The target was a Mucilaginibacter protein annotated as DNA polymerase subunit beta, or possibly one domain of it: MLQDSPIFQSQEFINLCEVHKIKELYAFGSLAKGTATDDSDVDLIVELYETDPVFKGKLLLSLYSKLESYFKKKVDLLTFDSIKNPILEEYIGTSKQIVYARELQES

Its site comprised a helix bearing hydrophobic and charged side chains, together with neighboring strands and loops. The starting binder was an 88-residue helical miniprotein: MKKREEILEEFFKFLEKIRKKYKTRFFKWLFEFLYYIFEHMPDDEFVEEILEEMEEVVENTKSKRKKMFKEVLLVFLKRFEEYRKEKQ

This is the structural model for those sequences.
């Protein structure tokens, strides 16, 4: 599974997710389908624990920057509440794979 | 001379123009966030933190996205200053 890949199992990636208080992070698109190349964008959709729009927005801005630095690729970052297109919503729902879940880190 | 409502409307129109120009739906959360900042006007320390984060994004981003973030940052700074002057 994509979550088991070294890039999603590194301590650096896990710390990045924890610092930004990520509840769940998913990959979609070519990465989630196994068709990604070195030139492919990293398509991600995130749910944070933070609900306050001001603090959430600050976290998202920081997260975007850190993800591009971590992957060294263009990152397309979405939130679930920003998706209004039914075709895109269905595409994400059918292709997405979880790559981080805070609850799966606890035992 | 400009009223706060006019400054808000001009900033909103600018963000819509940027969204169409760069055809990027992936940053809808960013544009909504920046507009929310205007509407609610967090304190100066919080705004300085946001500006620092935006500058870091500009530095780390390459290609057309760097240009987009630069445009957004510069216009946000200008319009936010105008907006605050109308309040004070």
């Amino acid at each position: 599974m994509l979550q088991d890949s070294p890039i999603f199992q590194s301590q650096e990636f896990i710390n990045l997710c924890e610092v930004h208080k990520i509840k769940e992070l998913y990959a979609f698109g070519s990465l989630a389908k196994g068709t990604a190349t070195d030139d492919s964008d990293v398509d991600l959709i995130v749910e944070l624990y933070e609900t306050d729009p001001v603090f959430k927005g600050k976290l998202l801005l920081s997260l975007y920057s850190k993800l591009e630095s971590y992957f060294k690729k263009k990152v397309d970052l979405l939130t679930f509440d920003s998706i209004k297109n039914p075709i895109l919503e269905e595409y994400i729902g059918t292709s997405k794979q979880i790559v981080y879940a805070r609850e799966l880190q606890e035992s | 001379m400009k009223k706060r409502e006019e400054i808000l409307e001009e900033f909103f129109k600018f963000l819509e123009k940027i969204r169409k120009k760069y055809k990027t739906r992936f940053f809808k959360w960013l544009f909504e966030f920046l507009y929310y900042i205007f509407e609610h006007m967090p304190d100066d320390e919080f705004v300085e933190e946001i500006l620092e984060e935006m500058e870091e994004v500009v530095e780390n981003t390459k290609s057309k996205r760097k240009k987009m973030f630069k445009e957004v940052l510069l216009v946000f700074l200008k319009r936010f200053e105008e907006y605050r002057k109308e309040k004070q």

All structures and effects on binding described here were a model's predictions, plausible perhaps, but never measured. Each mutant carried substitutions in the binder and was compared with the parent sequence, the best design up to that point.

The first mutant combined Phe26Met, Glu49Gln and Phe69Tyr. Phe26 had rested on target Asp76 and Leu78, Glu49 had formed a salt bridge with target Lys58, and Phe69 had lain against target Tyr64. The combination was computed to be unfavorable. Tyr69 added a hydrogen bond to target Tyr64, but Met26 held no lasting contact and Gln49 gave up the salt bridge, losses that probably outweighed the gain.

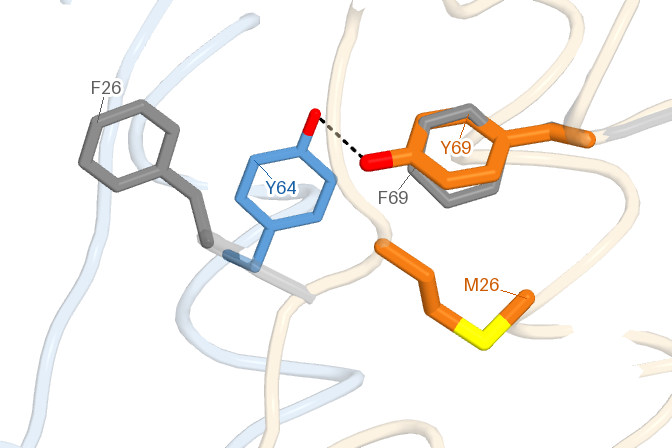
Phe26Met and Phe69Tyr with target Tyr64, the old binder overlaid on the new pose (old side chains gray, new orange, target blue). Here and below, any dashes link polar atoms that lie close in one sampled model; the discussion ignores those that don't recur across predictions.

Met54Ala, Thr61Arg and Arg65Lys came next. Met54 had grazed target Leu61, and Thr61 target Tyr64 and Glu68. Arg65 had salt-bridged target Glu68 and Asp76, leaned on Lys74 and hydrogen-bonded to the Val75 backbone. This mutant was computed to be strongly unfavorable and had no reliable pose. Lysine keeps the charge but cannot match arginine's spread of hydrogen bonds, although either other substitution could have been responsible.

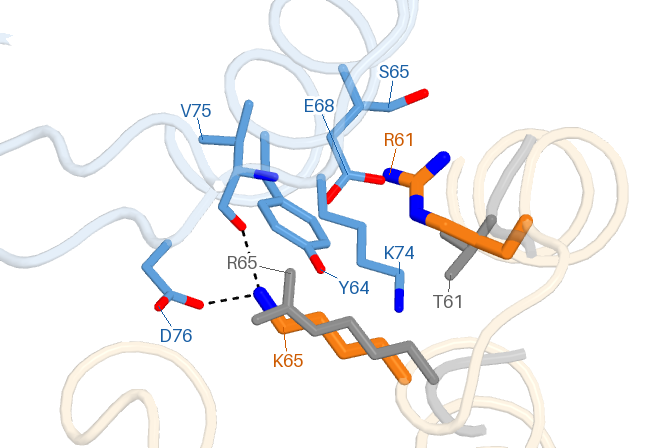
Arg65Lys and Thr61Arg near target Tyr64, Glu68 and Asp76.

Glu56Asp, Arg65Asp and Phe69Lys altered a salt bridge to target Lys66, the arginine network and the contact with target Tyr64, respectively. The computed effect was highly unfavorable, leaving the binder's placement uncertain. An aspartate facing two target carboxylates would likely be repelled.

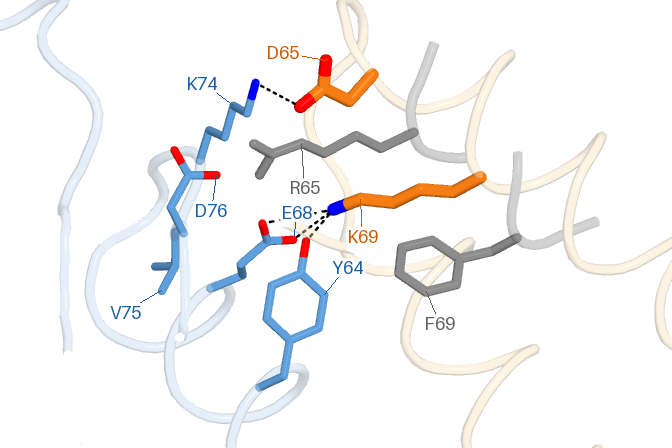
Arg65Asp and Phe69Lys with target Tyr64, Glu68 and Asp76.

Met54Arg alone changed a residue that only brushed target Leu61. It was computed to be very unfavorable, with no dependable complex. So slight a contact did not explain this; methionine may have supported the binder's own hydrophobic core.

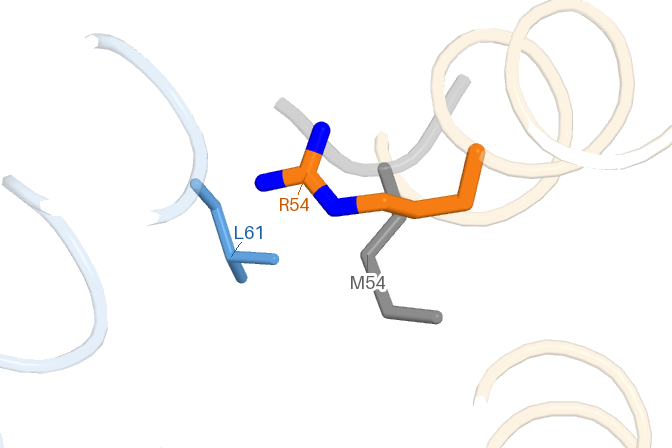
Met54Arg beside target Leu61.

Another mutant joined Glu56Gly, Asn60His and Arg65Lys, at positions that had made polar contacts with target Lys66, Ser65 and the Glu68/Asp76 pair. It was computed to be markedly unfavorable and could not be placed with confidence. Glycine may have loosened the helix while lysine weakened the arginine's network.

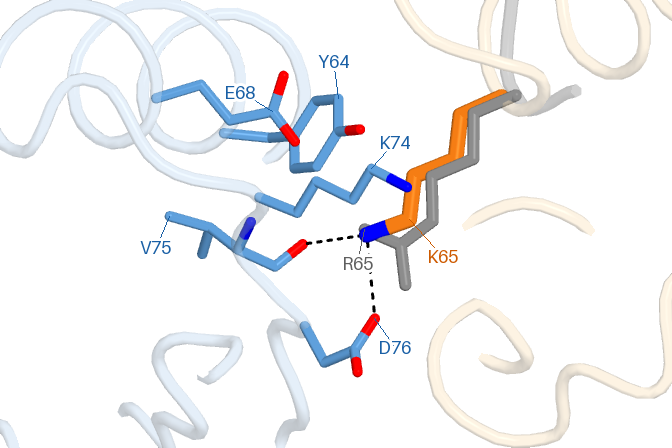
Arg65Lys with target Glu68, Val75 and Asp76.

Ile50Val, Glu56Val and Phe69Tyr replaced partners of target Lys58, Lys66 and Tyr64. Together they were computed to be strongly unfavorable, and no trustworthy pose emerged. Valine at position 56 removes a charge and suits helices poorly, one possible cause among the three.

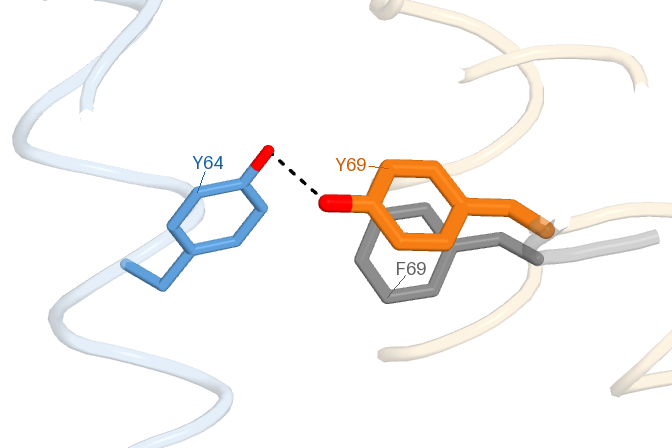
Phe69Tyr beside target Tyr64.

Thr61Asn changed a loop residue lightly touching target Tyr64 and Glu68. The computed result was very unfavorable, with the binding mode unresolved. Those faint contacts offered little explanation, but threonine's hydroxyl might have shaped the loop leading toward binder Arg65.

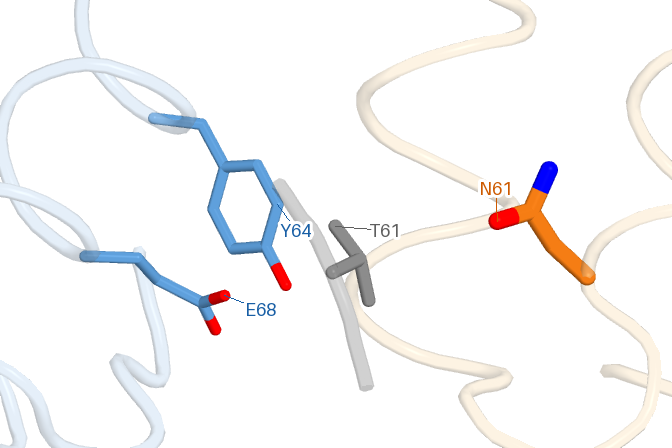
Thr61Asn, overlaid on the parent's pose, near target Tyr64 and Glu68.

Phe33Tyr added a hydroxyl to a ring seated on target Val54 and Gly57. This was computed to be highly unfavorable and yielded no convincing complex. Glycine lets a ring approach the target helix closely, probably leaving neither room nor a partner for a hydroxyl.

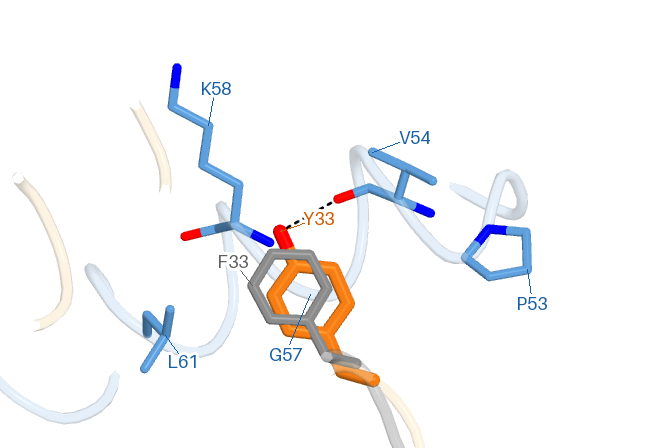
Phe33Tyr with target Val54, Gly57 and Lys58.

Glu49Gln, now by itself, neutralized the salt-bridge partner of target Lys58. The substitution was computed to be unfavorable. Glutamine still touched the lysine and hydrogen-bonded to it, which suggested that the negative charge itself mattered.

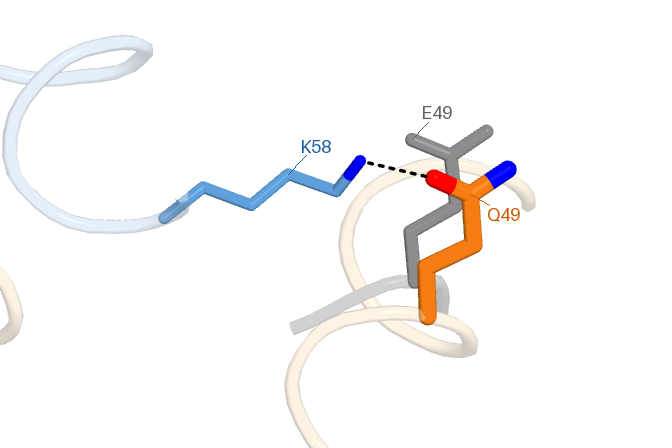
Glu49Gln beside target Lys58.

Tyr36Val, Phe46Asp and Phe69Val removed three rings. Tyr36 had covered target Pro53 and Val54, Phe46 target Val54, Phe55 and Lys58, and Phe69 target Tyr64. The set was computed to be unfavorable. Val69 kept its contact, but Val36 scarcely reached its partners and Asp46 disengaged, so lost hydrophobic coverage was a likely cause.

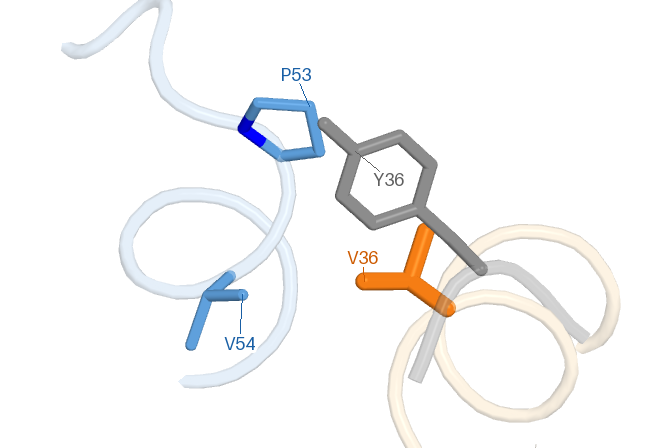
Tyr36Val near target Pro53 and Val54.

Ile50Val, Asn60Arg and Thr61Ser changed a contact with target Lys58, a hydrogen bond to target Ser65 and the loop residue near target Tyr64 and Glu68. This mutant was computed to be favorable and became the parent sequence. Val50 still met the lysine, Arg60 both hydrogen-bonded to and lay against the serine, and binder Arg65 gained a hydrogen bond to target Tyr64. Ser61 made no persistent contact but, unlike asparagine or arginine, preserved a small hydroxyl side chain. No single substitution could be credited.

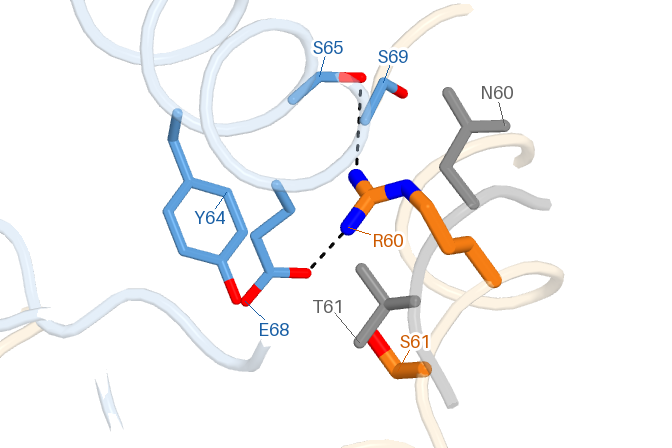
Asn60Arg and Thr61Ser with target Tyr64, Ser65, Glu68 and Ser69.

Glu49Leu, Val50Ile and Arg65Phe then altered two neighbors of target Lys58 and the arginine bridging target Glu68 and Asp76. The outcome was computed to be strongly unfavorable, without a credible pose. Hydrophobic replacements presumably could not make up for the salt bridges at either site.

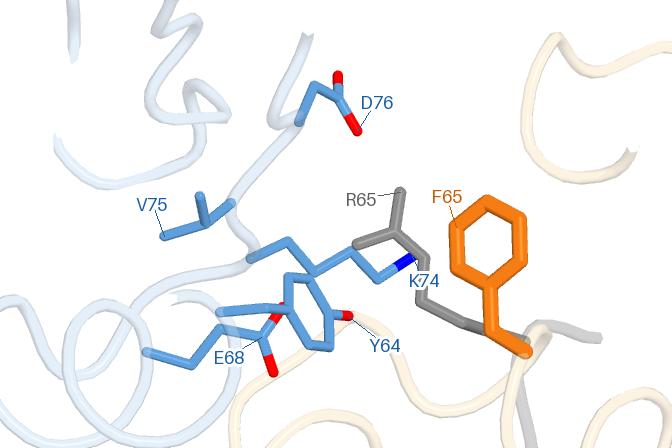
Arg65Phe, overlaid on the parent's pose, with target Tyr64, Glu68 and Asp76.

Phe46Leu, Glu49Gln and Arg65Leu replaced the ring on target Val54, Phe55 and Lys58 along with the same two charged residues. Their computed effect was very unfavorable, and the binder found no clear position. Glu49Gln had been costly alone, and losing the arginine probably added to that.

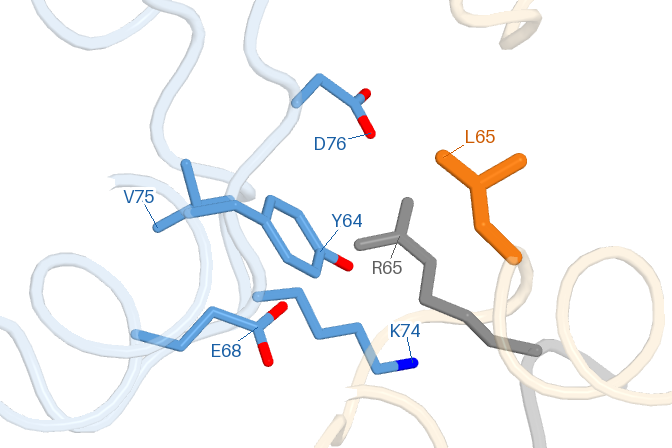
Arg65Leu near target Glu68, Lys74 and Asp76.

Tyr36Ala trimmed a ring that by now rested only on target Pro53. It was computed to be favorable and was carried forward. Alanine kept that contact, while binder His40 reached target Pro53 and binder Pro42 reached target Val54. Less bulk may have let this end of the helix settle closer; the earlier valine, accompanied by two other substitutions, had not been a clean test.

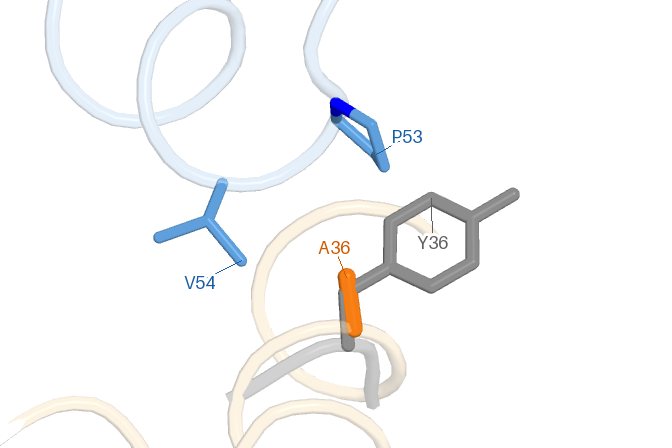
Tyr36Ala beside target Pro53 and Val54.

Thr24Glu put a charge on a loop position with no regular target partner. It was computed to be roughly neutral, and the parent sequence stayed. Glutamate likewise found no partner, consistent with the lack of effect.

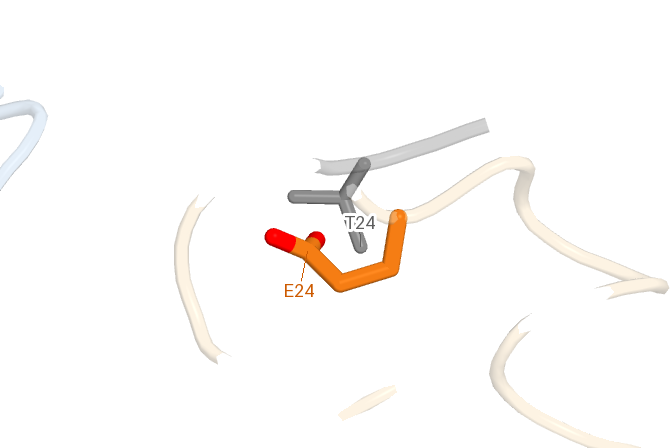
Thr24Glu, with no target residue close enough to draw.

Thr24Glu was then combined with Ile37Leu and Glu53Ile. Neither Thr24 nor Ile37 had a stable target contact in this parent, whereas Glu53 lay against target Leu61. The trio was computed to be favorable, and all three entered the parent sequence. Ile53 spanned target Lys58, Leu61 and Ser62, plausibly a better match than a carboxylate for leucine and the lysine's hydrocarbon stem. Leu37 skimmed target Val54, and Glu24 sat near the like-charged target Asp76. Binder Arg25 gained a salt bridge to that aspartate, while binder Phe26 lost its contacts. Ile53 was an appealing explanation, but was never tested alone.

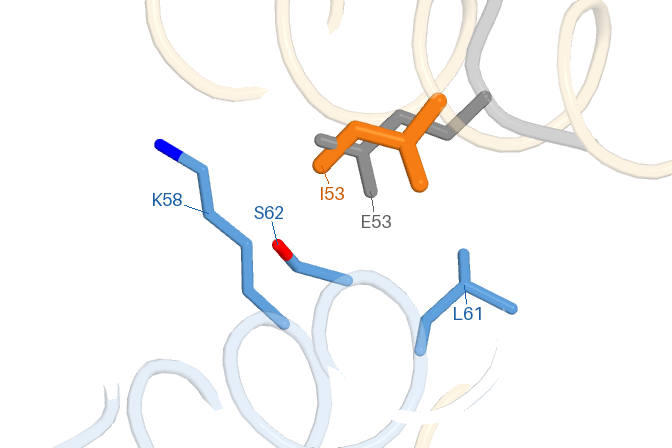
Glu53Ile with target Lys58, Leu61 and Ser62.

Val57Leu enlarged a side chain touching target Tyr64 and Ser65. The computed effect was about neutral, so valine remained. Leucine additionally reached target Leu61, suggesting that extra contact need not improve predicted binding.

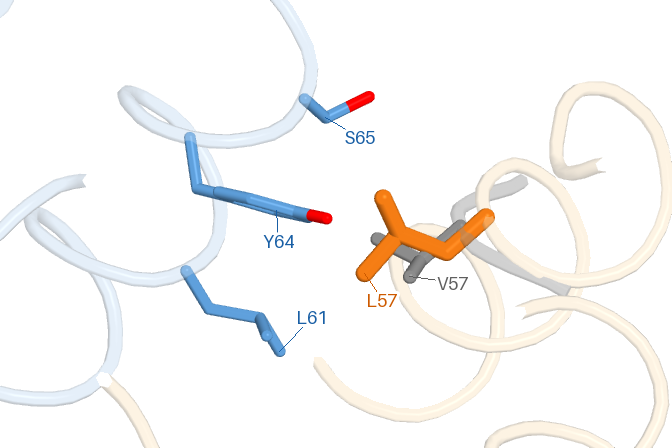
Val57Leu near target Leu61, Tyr64 and Ser65.

Arg60His replaced a residue that now lay along target Glu68 and Ser69. It was computed to make little difference and was not kept. Histidine held no consistent contact, so the arginine's contacts apparently contributed little in this parent.

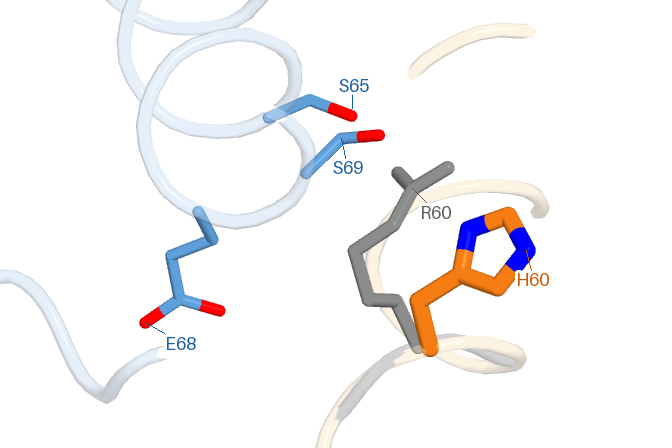
Arg60His with target Ser65, Glu68 and Ser69.

Leu30Gln, Arg60His and Arg65Asp changed a light contact with target Leu61, the residue along target Glu68 and Ser69, and the bridge between target Glu68 and Asp76. This mutant was computed to be strongly unfavorable. Gln30 and His60 did not engage the target, and Asp65 traded the whole network for a salt bridge to target Lys74. Since Arg60His alone had been neutral, the cost probably came from losing Arg65, making position 30 polar, or both.

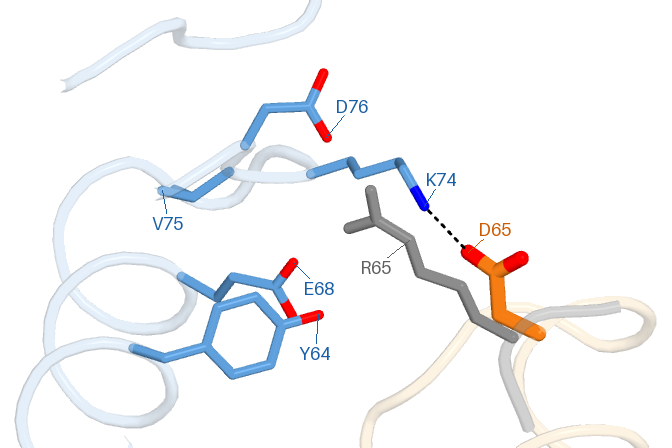
Arg65Asp with target Glu68, Lys74 and Asp76.

The best design carried Thr24Glu, Tyr36Ala, Ile37Leu, Ile50Val, Glu53Ile, Asn60Arg and Thr61Ser. It was computed to be far more favorable than the start, with a confidently predicted interface: MKKREEILEEFFKFLEKIRKKYKERFFKWLFEFLYALFEHMPDDEFVEEVLEIMEEVVERSKSKRKKMFKEVLLVFLKRFEEYRKEKQ

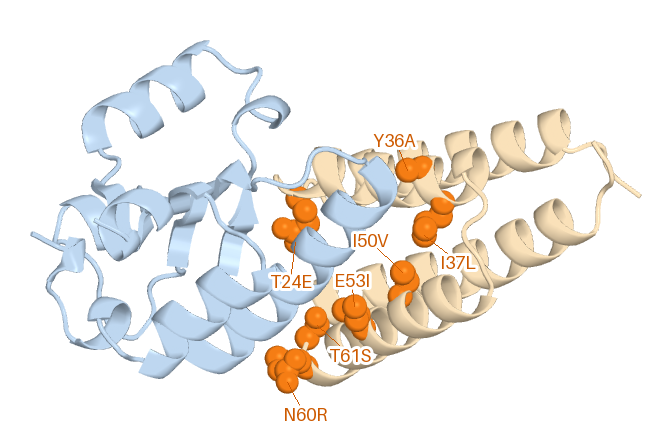
The final complex, with the target pale blue, the binder pale orange and side chains that differ from the start as orange spheres.

Overall, the predictions favored a binder that covered the target helix from Pro53 to Tyr64 with well-fitted hydrophobic side chains. These included Phe33 over target Gly57, Phe46 on target Val54 and Phe55, Ile53 on target Leu61, and a small residue at position 36. Binder Trp29, never varied, lay against target Leu60, Leu61 and Tyr64 and hydrogen-bonded to the Leu77 backbone. Around this patch, the predictions favored complementary charges: Glu49 for target Lys58, and Arg65 for target Glu68 and Asp76. Every mutant lacking Arg65 fared far worse, although each carried other substitutions. Binder positions 24, 57 and 60 tolerated some change. The predictions argued against adding a hydroxyl to Phe33, neutralizing Glu49, or placing arginine at 54 or asparagine at 61, two binder positions that mattered despite hardly touching the target.